Biochemist: The target is a helix-turn-helix transcriptional regulator from Actinomycetota, possibly just one domain of it. The site is mostly helical, with a few loop residues, and the binder is an antibody Fv.

Target sequence: MSTAEPITCCAPLDQPVLSAEEAVATAELFKALGDPARVRIVNRLATAGAPVCICDLNGPLGLAQPTVSHHMKKLVDAGLVEREQRGKWAFFSLKRDAVETLAVVADLKGACC

Starting Fv: VH: QVQLQESGPGLVKPSETLSLTCTVSGFSVRVNNVHWVRQAPGKGLEWLGVIFTDGDADYNTPFTSRLTISVDTSKNQFSLKLSSVTAADTAVYYCARLVNRYGAHWGQGTLVTVSS VL: EIVLTQSPDFQSVTPKEKVTITCRASQSVSNDLHWYQQKPDQSPKLLIKHASTLESGIPSRFSGSGSGTDFTLTINSLEAEDAATYYCQQDLSYPYTFGQGTKLEIK

Co-folded model of the target and the binder:
Amino acid sequence: MSTAEPITCCAPLDQPVLSAEEAVATAELFKALGDPARVRIVNRLATAGAPVCICDLNGPLGLAQPTVSHHMKKLVDAGLVEREQRGKWAFFSLKRDAVETLAVVADLKGACC
Amino acid sequence: QVQLQESGPGLVKPSETLSLTCTVSGFSVRVNNVHWVRQAPGKGLEWLGVIFTDGDADYNTPFTSRLTISVDTSKNQFSLKLSSVTAADTAVYYCARLVNRYGAHWGQGTLVTVSS
Amino acid sequence: EIVLTQSPDFQSVTPKEKVTITCRASQSVSNDLHWYQQKPDQSPKLLIKHASTLESGIPSRFSGSGSGTDFTLTINSLEAEDAATYYCQQDLSYPYTFGQGTKLEIK
Repeated sequence: MSTAEPITCCAPLDQPVLSAEEAVATAELFKALGDPARVRIVNRLATAGAPVCICDLNGPLGLAQPTVSHHMKKLVDAGLVEREQRGKWAFFSLKRDAVETLAVVADLKGACC
Repeated sequence: QVQLQESGPGLVKPSETLSLTCTVSGFSVRVNNVHWVRQAPGKGLEWLGVIFTDGDADYNTPFTSRLTISVDTSKNQFSLKLSSVTAADTAVYYCARLVNRYGAHWGQGTLVTVSS
Repeated sequence: EIVLTQSPDFQSVTPKEKVTITCRASQSVSNDLHWYQQKPDQSPKLLIKHASTLESGIPSRFSGSGSGTDFTLTINSLEAEDAATYYCQQDLSYPYTFGQGTKLEIK
């Protein structure tokens, strides 16, 4: 604990924490998670420990391949997931900076005041 | 219990727009895709398109310029609009939740006849 | 587009006999192949999903086999109530496609 309990985590309301541009980008990340299938995909990517091919997700998710592809495209376009071509196969992983952006906004259990 | 039910006019004039509603119960439109399939009298099944849980849709290629599928999540309802119809569009129209881990469920179907 | 071709188009069969219906895909669909039964004036009813998994509530006389391009629906000991049209359907890729159907009648 610091030598003074800083009040900086309870910033004055006239002092913005996010820019308007940062808020727009962050809203697109949250919008991408506004679907149960995409939440399940992100959960699988977060726990996989390595980039994942779509073909390995269909069975565990109980979804047809075109459905997984649709949702994956949404996640890539929002900037939450990156696609990496490995020969003729595409692999997907979470973008670390996007995950950190979501975590900063979503950390409500540590909210000051 | 999962149920889907199509409704709409049974007769549509050529060149007009065919408009159907699918009312669903027993599952959330937020977690399941809905598909539209049709069957001309005495013929096989033809997939028209799908609407995803996020409101986007994909259509079978011959229909991309004429077909719109949409959802009203507040009413648990899906809509199909097919413009510029001809006699070739006469069919029984189904809405369905196609195969997933819970099986497949089809509506009872509604016959739409395109005639002057 | 993946074309599904069923064989035969029509078959008249005696009760208690074994019936085999085939579905050939124009390219591999892995096991993303499903079988439906449709009786007159009714919607299709799922029998077999993912090539070989029997749907809940479907009699065990129905079975499915195959993968890739060649699939088979088998009805062991046909019952009178099995008179219907049968369709295979693939969901590997859009557009989803159906076989042309196989109509079974009871002699």

Structural biologist: Every structure and binding outcome here comes from computation rather than measurement. H: and L: mark the antibody's heavy and light chains, target residues have no prefix, and numbering is sequential along each chain.

At the start, CDR-H2 supplies much of the interface. H:F52 lies against T67 and H70, H:T53 hydrogen-bonds to D35, and H:D54 and H:D56 form salt bridges with R38 and K74, respectively. CDR-L3 meets the target around P66.

Biochemist: What does H:R30E + H:D56L do?

Structural biologist: Predicted affinity falls. In the starting design, our baseline, H:R30 in CDR-H1 only grazes G34 and P36, while H:D56 rests on H70 and pairs with K74. The variant has no reliable pose. Leucine cannot keep the salt bridge, a plausible cost, but the charge reversal at H:30 may also matter.

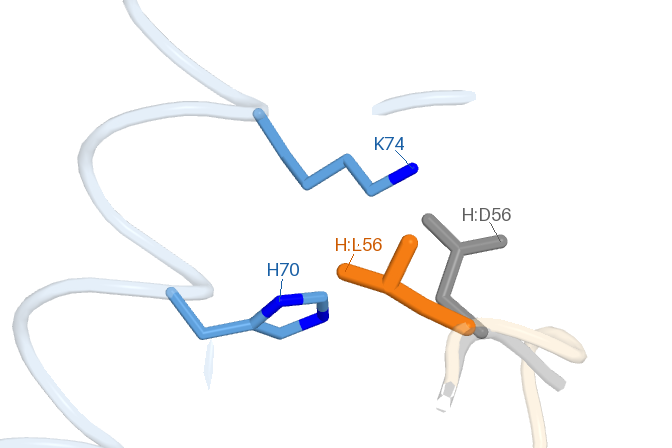
H:D56L near H70 and K74, with the variant laid onto the baseline pose; close-ups show the old side chain in gray, the new one in orange and target residues in blue. Dashes in these pictures mark polar contacts in a single prediction; the text counts only contacts that most of the models share.

Biochemist: How about L:S93F + L:Y96N in CDR-L3?

Structural biologist: That is expected to be a weaker binder. Both original residues lightly touch P66, and L:Y96 also reaches A64. The new contacts are uncertain, so added bulk at L:93 and the lost ring at L:96 are both possible causes.

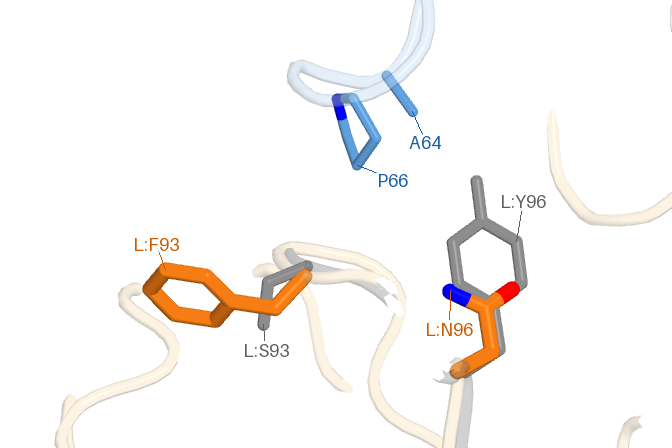
L:S93F + L:Y96N beside A64 and P66.

Biochemist: And H:D54L alone?

Structural biologist: It lowers predicted affinity. The aspartate pairs with R38 and hydrogen-bonds to H70, and a leucine side chain can do neither. The variant cannot be placed with confidence, but I infer that this polar spot needs the carboxylate.

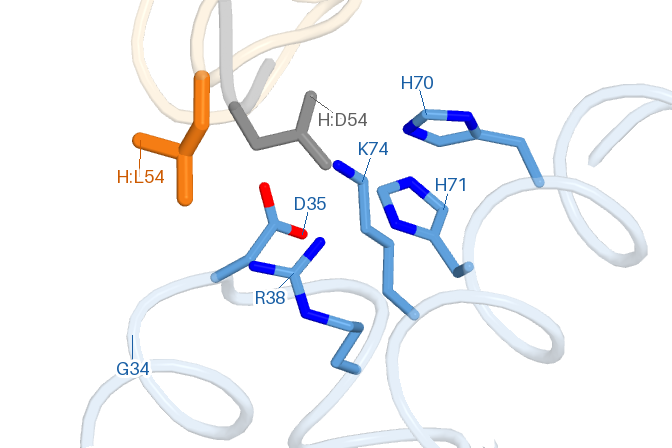
H:D54L laid onto the baseline pose, with D35, R38, H70 and K74 among its neighbors.

Biochemist: What happens with H:V31T + L:D91G?

Structural biologist: Predicted affinity is about the same, and the baseline stays. H:V31 in CDR-H1 sits against P36, which the similarly shaped but more polar threonine only brushes. In CDR-L3, glycine retains the aspartate's marginal contact with A64 and P66. Neither original side chain seems essential here, though their effects could offset each other.

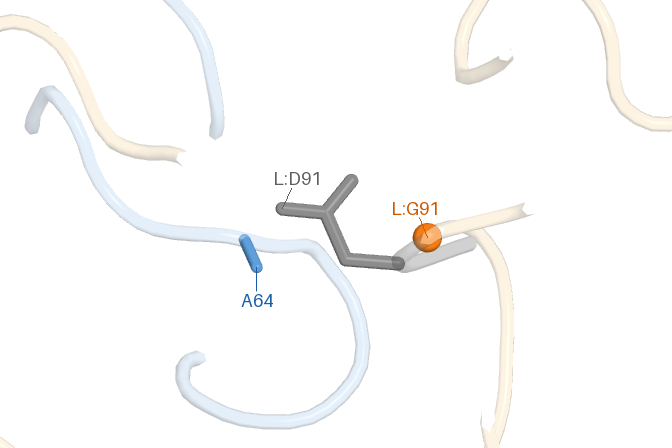
L:D91G next to A64.

Biochemist: In CDR-H3, what comes of H:R101H?

Structural biologist: A weaker binder is expected. The arginine has mixed contacts: it hydrogen-bonds to the backbone of L61 but brings positive charge close to R40. Histidine should ease that repulsion, yet may be too short for the bond. Without a dependable pose, the cause stays open.

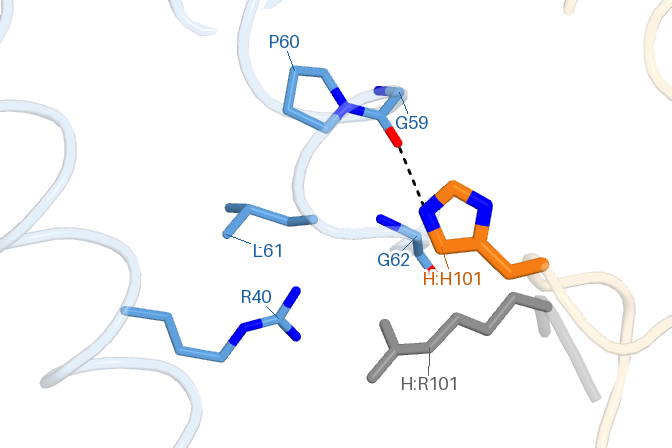
H:R101H with R40 and the stretch from G59 to G62.

Biochemist: How does L:S93Y fare?

Structural biologist: Its predicted affinity falls. Serine just reaches P66, and no clear binding mode emerges with tyrosine. Since this mutation stands alone, it suggests there is little room for a ring at L:93, which also fits the earlier phenylalanine variant.

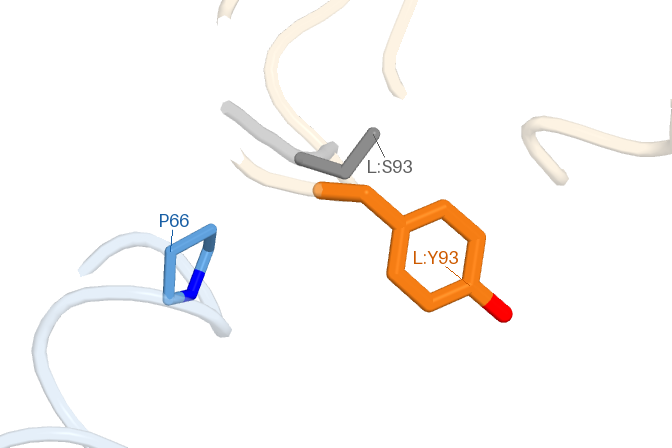
L:S93Y beside P66.

Biochemist: What about H:N33D + L:L92R?

Structural biologist: Predicted affinity rises sharply, and both mutations enter the baseline. In CDR-H1, H:D33 keeps the asparagine's hydrogen bond to T67 while adding a negative charge, which may suit a site bearing R38 and K74. In CDR-L3, L:R92 skims Q65 and P66 as leucine does, and its longer chain also just reaches W89. These small contact changes do not fully explain so large a gain, and the pair does not show how the credit divides.

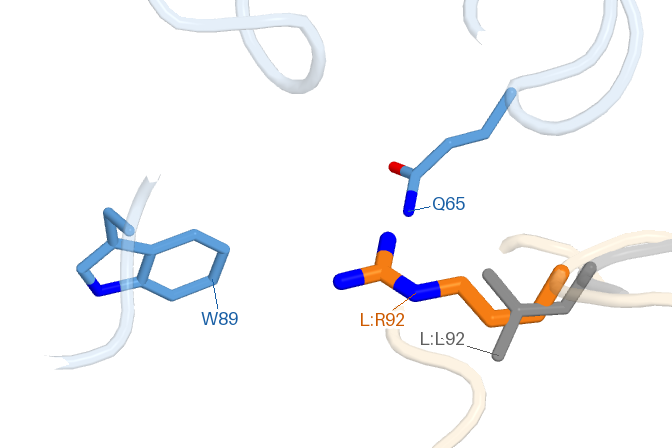
L:L92R with Q65 and W89.

Biochemist: From that baseline, what does H:T53R give?

Structural biologist: It is expected to be a much weaker binder. Threonine hydrogen-bonds to D35. Arginine could in principle pair with that aspartate, but the variant finds no convincing pose. Its length probably does not fit where a short hydroxyl-bearing side chain does.

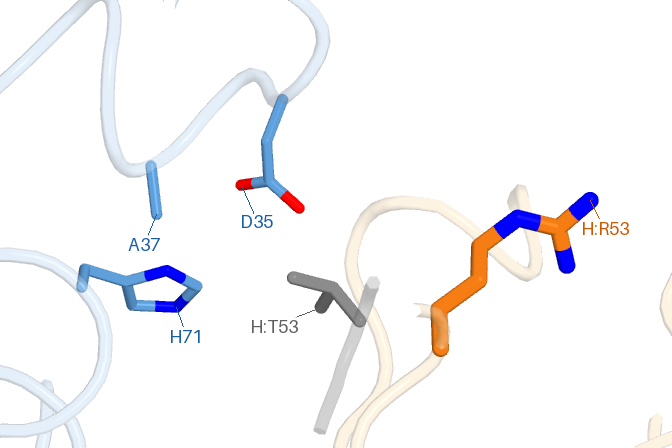
H:T53R near D35, A37 and H71.

Biochemist: And H:D33K + L:S93M?

Structural biologist: Predicted affinity falls steeply. The baseline has the hydrogen bond from H:D33 to T67 and a faint contact between L:S93 and P66, while the variant's contacts are unresolved. Lysine reverses the charge and lengthens the side chain, and methionine again enlarges L:93. Either could be responsible.

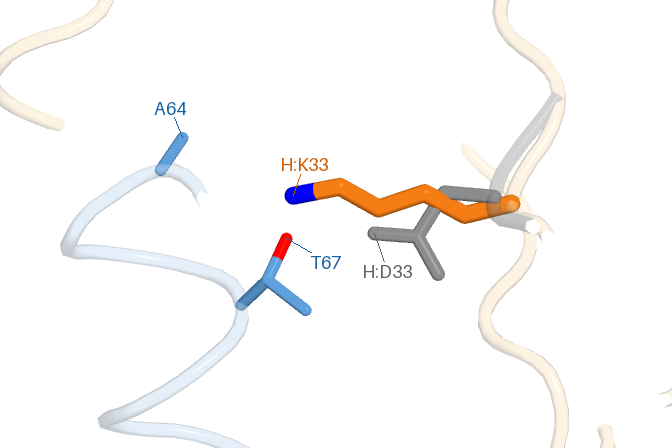
H:D33K laid onto the baseline pose, beside A64 and T67.

Biochemist: What is the effect of L:R92G?

Structural biologist: The variant is expected to be a weaker binder. Glycine keeps only a glancing contact with P66, losing those with Q65 and W89. The arginine therefore seems useful despite its light touch, although glycine may also loosen the loop.

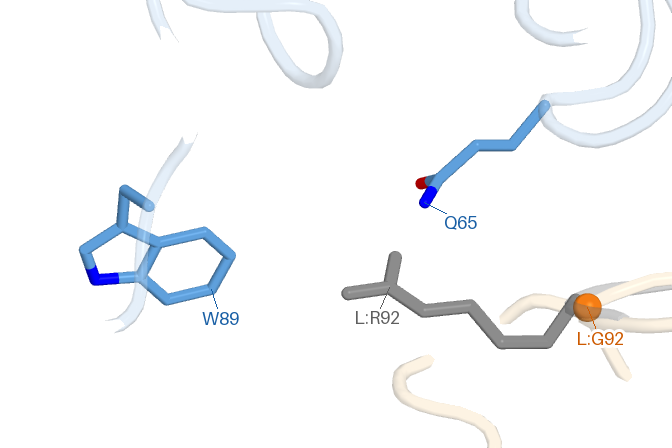
L:R92G with Q65 and W89.

Biochemist: How does H:D33N + H:D56L compare?

Structural biologist: There is a large fall in predicted affinity. Two carboxylates go, one bonded to T67 and the other lying against H70 and paired with K74, and no trustworthy pose remains. Asparagine can bond to T67, as it does at the start, so the lost charges are a likelier explanation. Their shares cannot be separated.

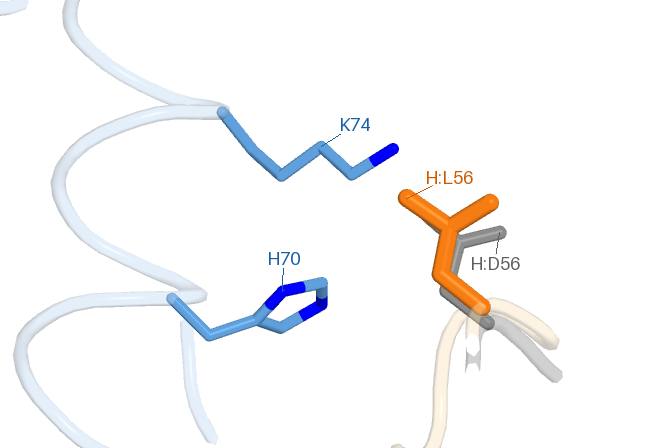
H:D56L laid onto the baseline pose, near H70 and K74.

Biochemist: What does H:F52Y do?

Structural biologist: It is expected to be a stronger binder and becomes the baseline. Tyrosine lies against T67 and H70 just as phenylalanine does. Its hydroxyl may suit these polar surroundings while the ring preserves the packing, but no new hydrogen bond appears to account for the gain.

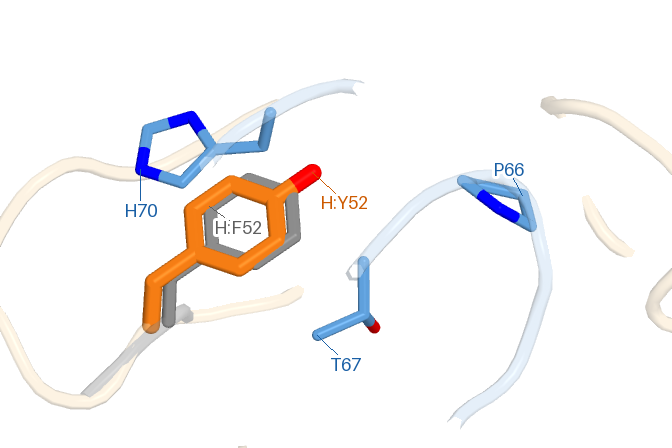
H:F52Y with P66, T67 and H70.

Biochemist: And H:D56F, in the same loop?

Structural biologist: Predicted affinity drops a long way. Phenylalanine still contacts H70 and K74, but the salt bridge is gone. With no second mutation involved, this is the clearest sign that packing against K74 cannot substitute for pairing with its charge.

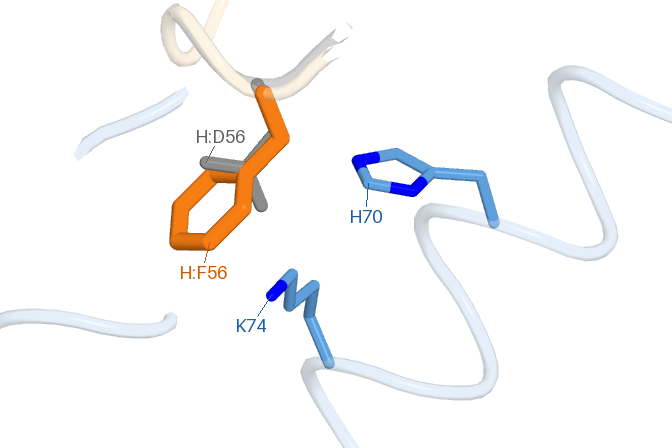
H:D56F beside H70 and K74.

Biochemist: What about H:D33W + H:N100P?

Structural biologist: A far weaker binder is expected. Tryptophan puts a bulky ring in place of the small aspartate bonded to T67. Proline constrains the CDR-H3 backbone where H:N100 grazes G62. Either might disrupt the fit, but the modelled complex is too uncertain to say which.

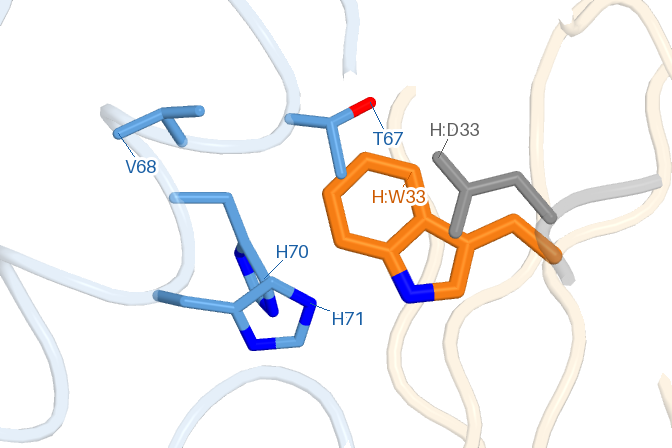
H:D33W laid onto the baseline pose, near T67, V68, H70 and H71.

Biochemist: How does H:T53F turn out?

Structural biologist: Predicted affinity falls sharply. The ring settles against D35 and P36, but the hydrogen bond to D35 disappears, and neighboring H:D54 loses its bond to H70. Together with the arginine variant, this suggests that bulk at H:53 disturbs the loop's polar contacts.

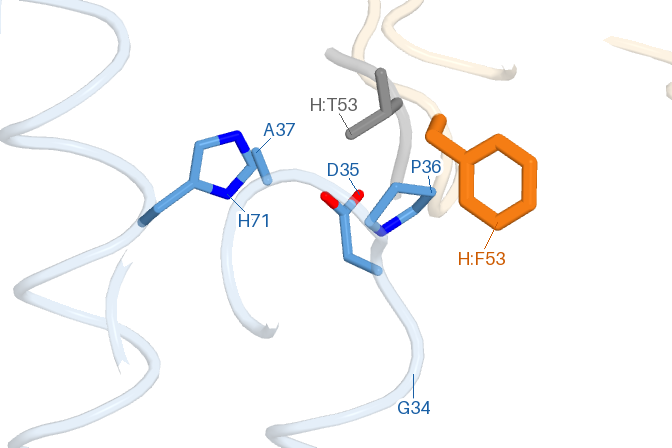
H:T53F with the stretch from G34 to A37, and H71.

Biochemist: What follows from H:R30Y + H:D56I?

Structural biologist: That is expected to be a weaker binder, and its pose differs. H:Y30 has no lasting contact, whereas arginine brushes G34 and P36. H:I56 leaves H70 and K74 for the target's I54, Q65 and P66. Losing the salt bridge may free the antibody to shift, though both mutations could contribute.

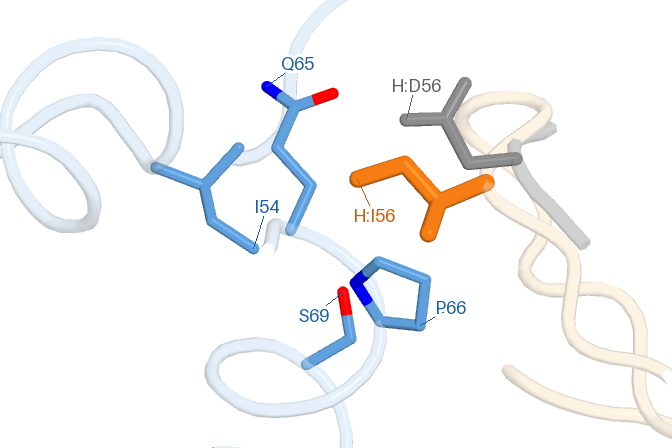
H:D56I near I54, Q65, P66 and S69, with the baseline binder laid onto the new pose.

Biochemist: And H:Y52L + L:D91V?

Structural biologist: Predicted affinity is much lower. In the baseline, H:Y52 covers T67 and H70, and L:D91 now sits against A64. The variant has no well-defined placement. Leucine lacks the ring's broad face, a reasonable suspect, but the earlier tolerance of glycine at L:91 does not mean a branched valine fits.

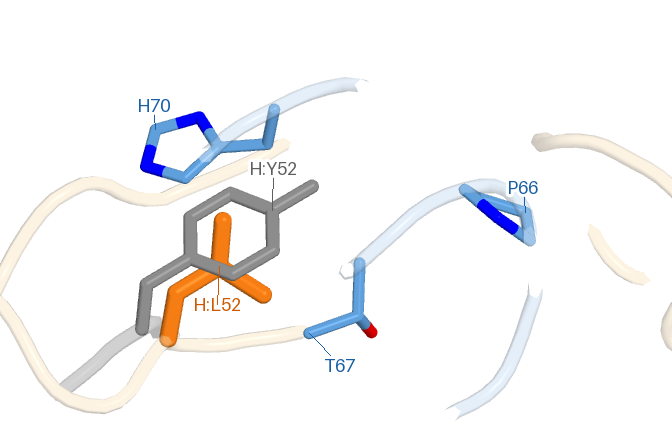
H:Y52L with P66, T67 and H70.

Biochemist: What happens with H:R101S + L:Y94L?

Structural biologist: Predicted affinity rises, and both mutations are kept. In the baseline, H:R101 still lies near R40 but no longer shows its bond to L61. Serine removes the like charge and lightly touches G62. L:L94 maintains the tyrosine's packing against P66, and elsewhere H:V31 regains close contact with P36.

Relief of repulsion is plausible, but neither mutation is isolated. Histidine at H:101 lowers predicted affinity in the starting design, so side-chain size or the presence of the L61 bond may matter as well as charge.

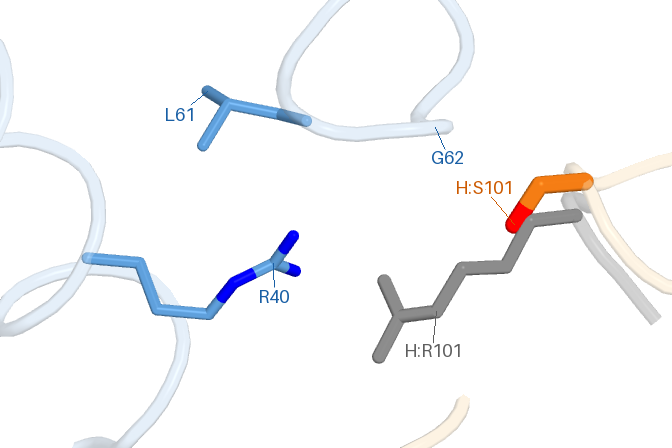
H:R101S near R40, L61 and G62.

Biochemist: Which design comes out best overall?

Structural biologist: The one carrying H:N33D + H:F52Y + H:R101S + L:L92R + L:Y94L. It is expected to be a much stronger binder than the start, and its interface is predicted with confidence.

Final Fv: VH: QVQLQESGPGLVKPSETLSLTCTVSGFSVRVNDVHWVRQAPGKGLEWLGVIYTDGDADYNTPFTSRLTISVDTSKNQFSLKLSSVTAADTAVYYCARLVNSYGAHWGQGTLVTVSS VL: EIVLTQSPDFQSVTPKEKVTITCRASQSVSNDLHWYQQKPDQSPKLLIKHASTLESGIPSRFSGSGSGTDFTLTINSLEAEDAATYYCQQDRSLPYTFGQGTKLEIK

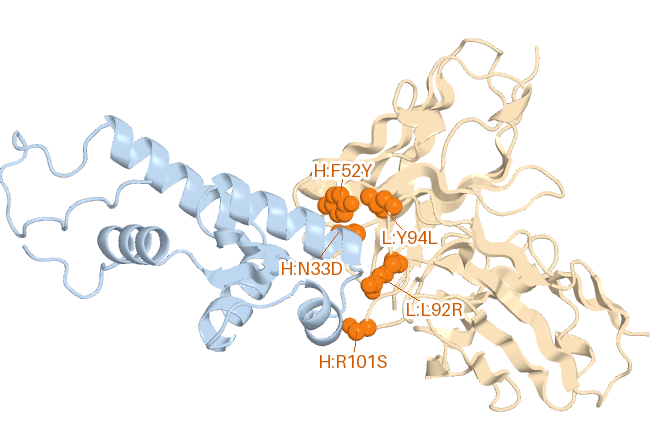
The whole final complex, with the target in pale blue, the binder in pale orange and side chains that differ from the start as orange spheres.

Biochemist: So what does this target want from a binder?

Structural biologist: The predictions favor short acidic and polar side chains on the heavy chain, grouped around an aromatic ring. H:D54 pairs with R38 and bonds to H70, despite lying near the like-charged D35, and H:D56 pairs with K74. H:T53 supplies a compact hydrogen-bonding partner for D35, and H:D33 one for T67. At H:52, tyrosine is preferred to phenylalanine against T67 and H70.

Around that core, they favor packing: H:V31 against P36, L:L94 and L:Y96 against P66, L:D91 against A64, and the long L:R92 against Q65. A small neutral residue at H:101 appears to suit the area near R40, though that evidence comes from a paired change.

They argue against hydrophobic replacements for the CDR-H2 aspartates, against bulk at H:53 or L:93, and, less directly, against a large or positive residue at H:33. At H:53 and H:56, new packing does not make up for a lost hydrogen bond or salt bridge in these models.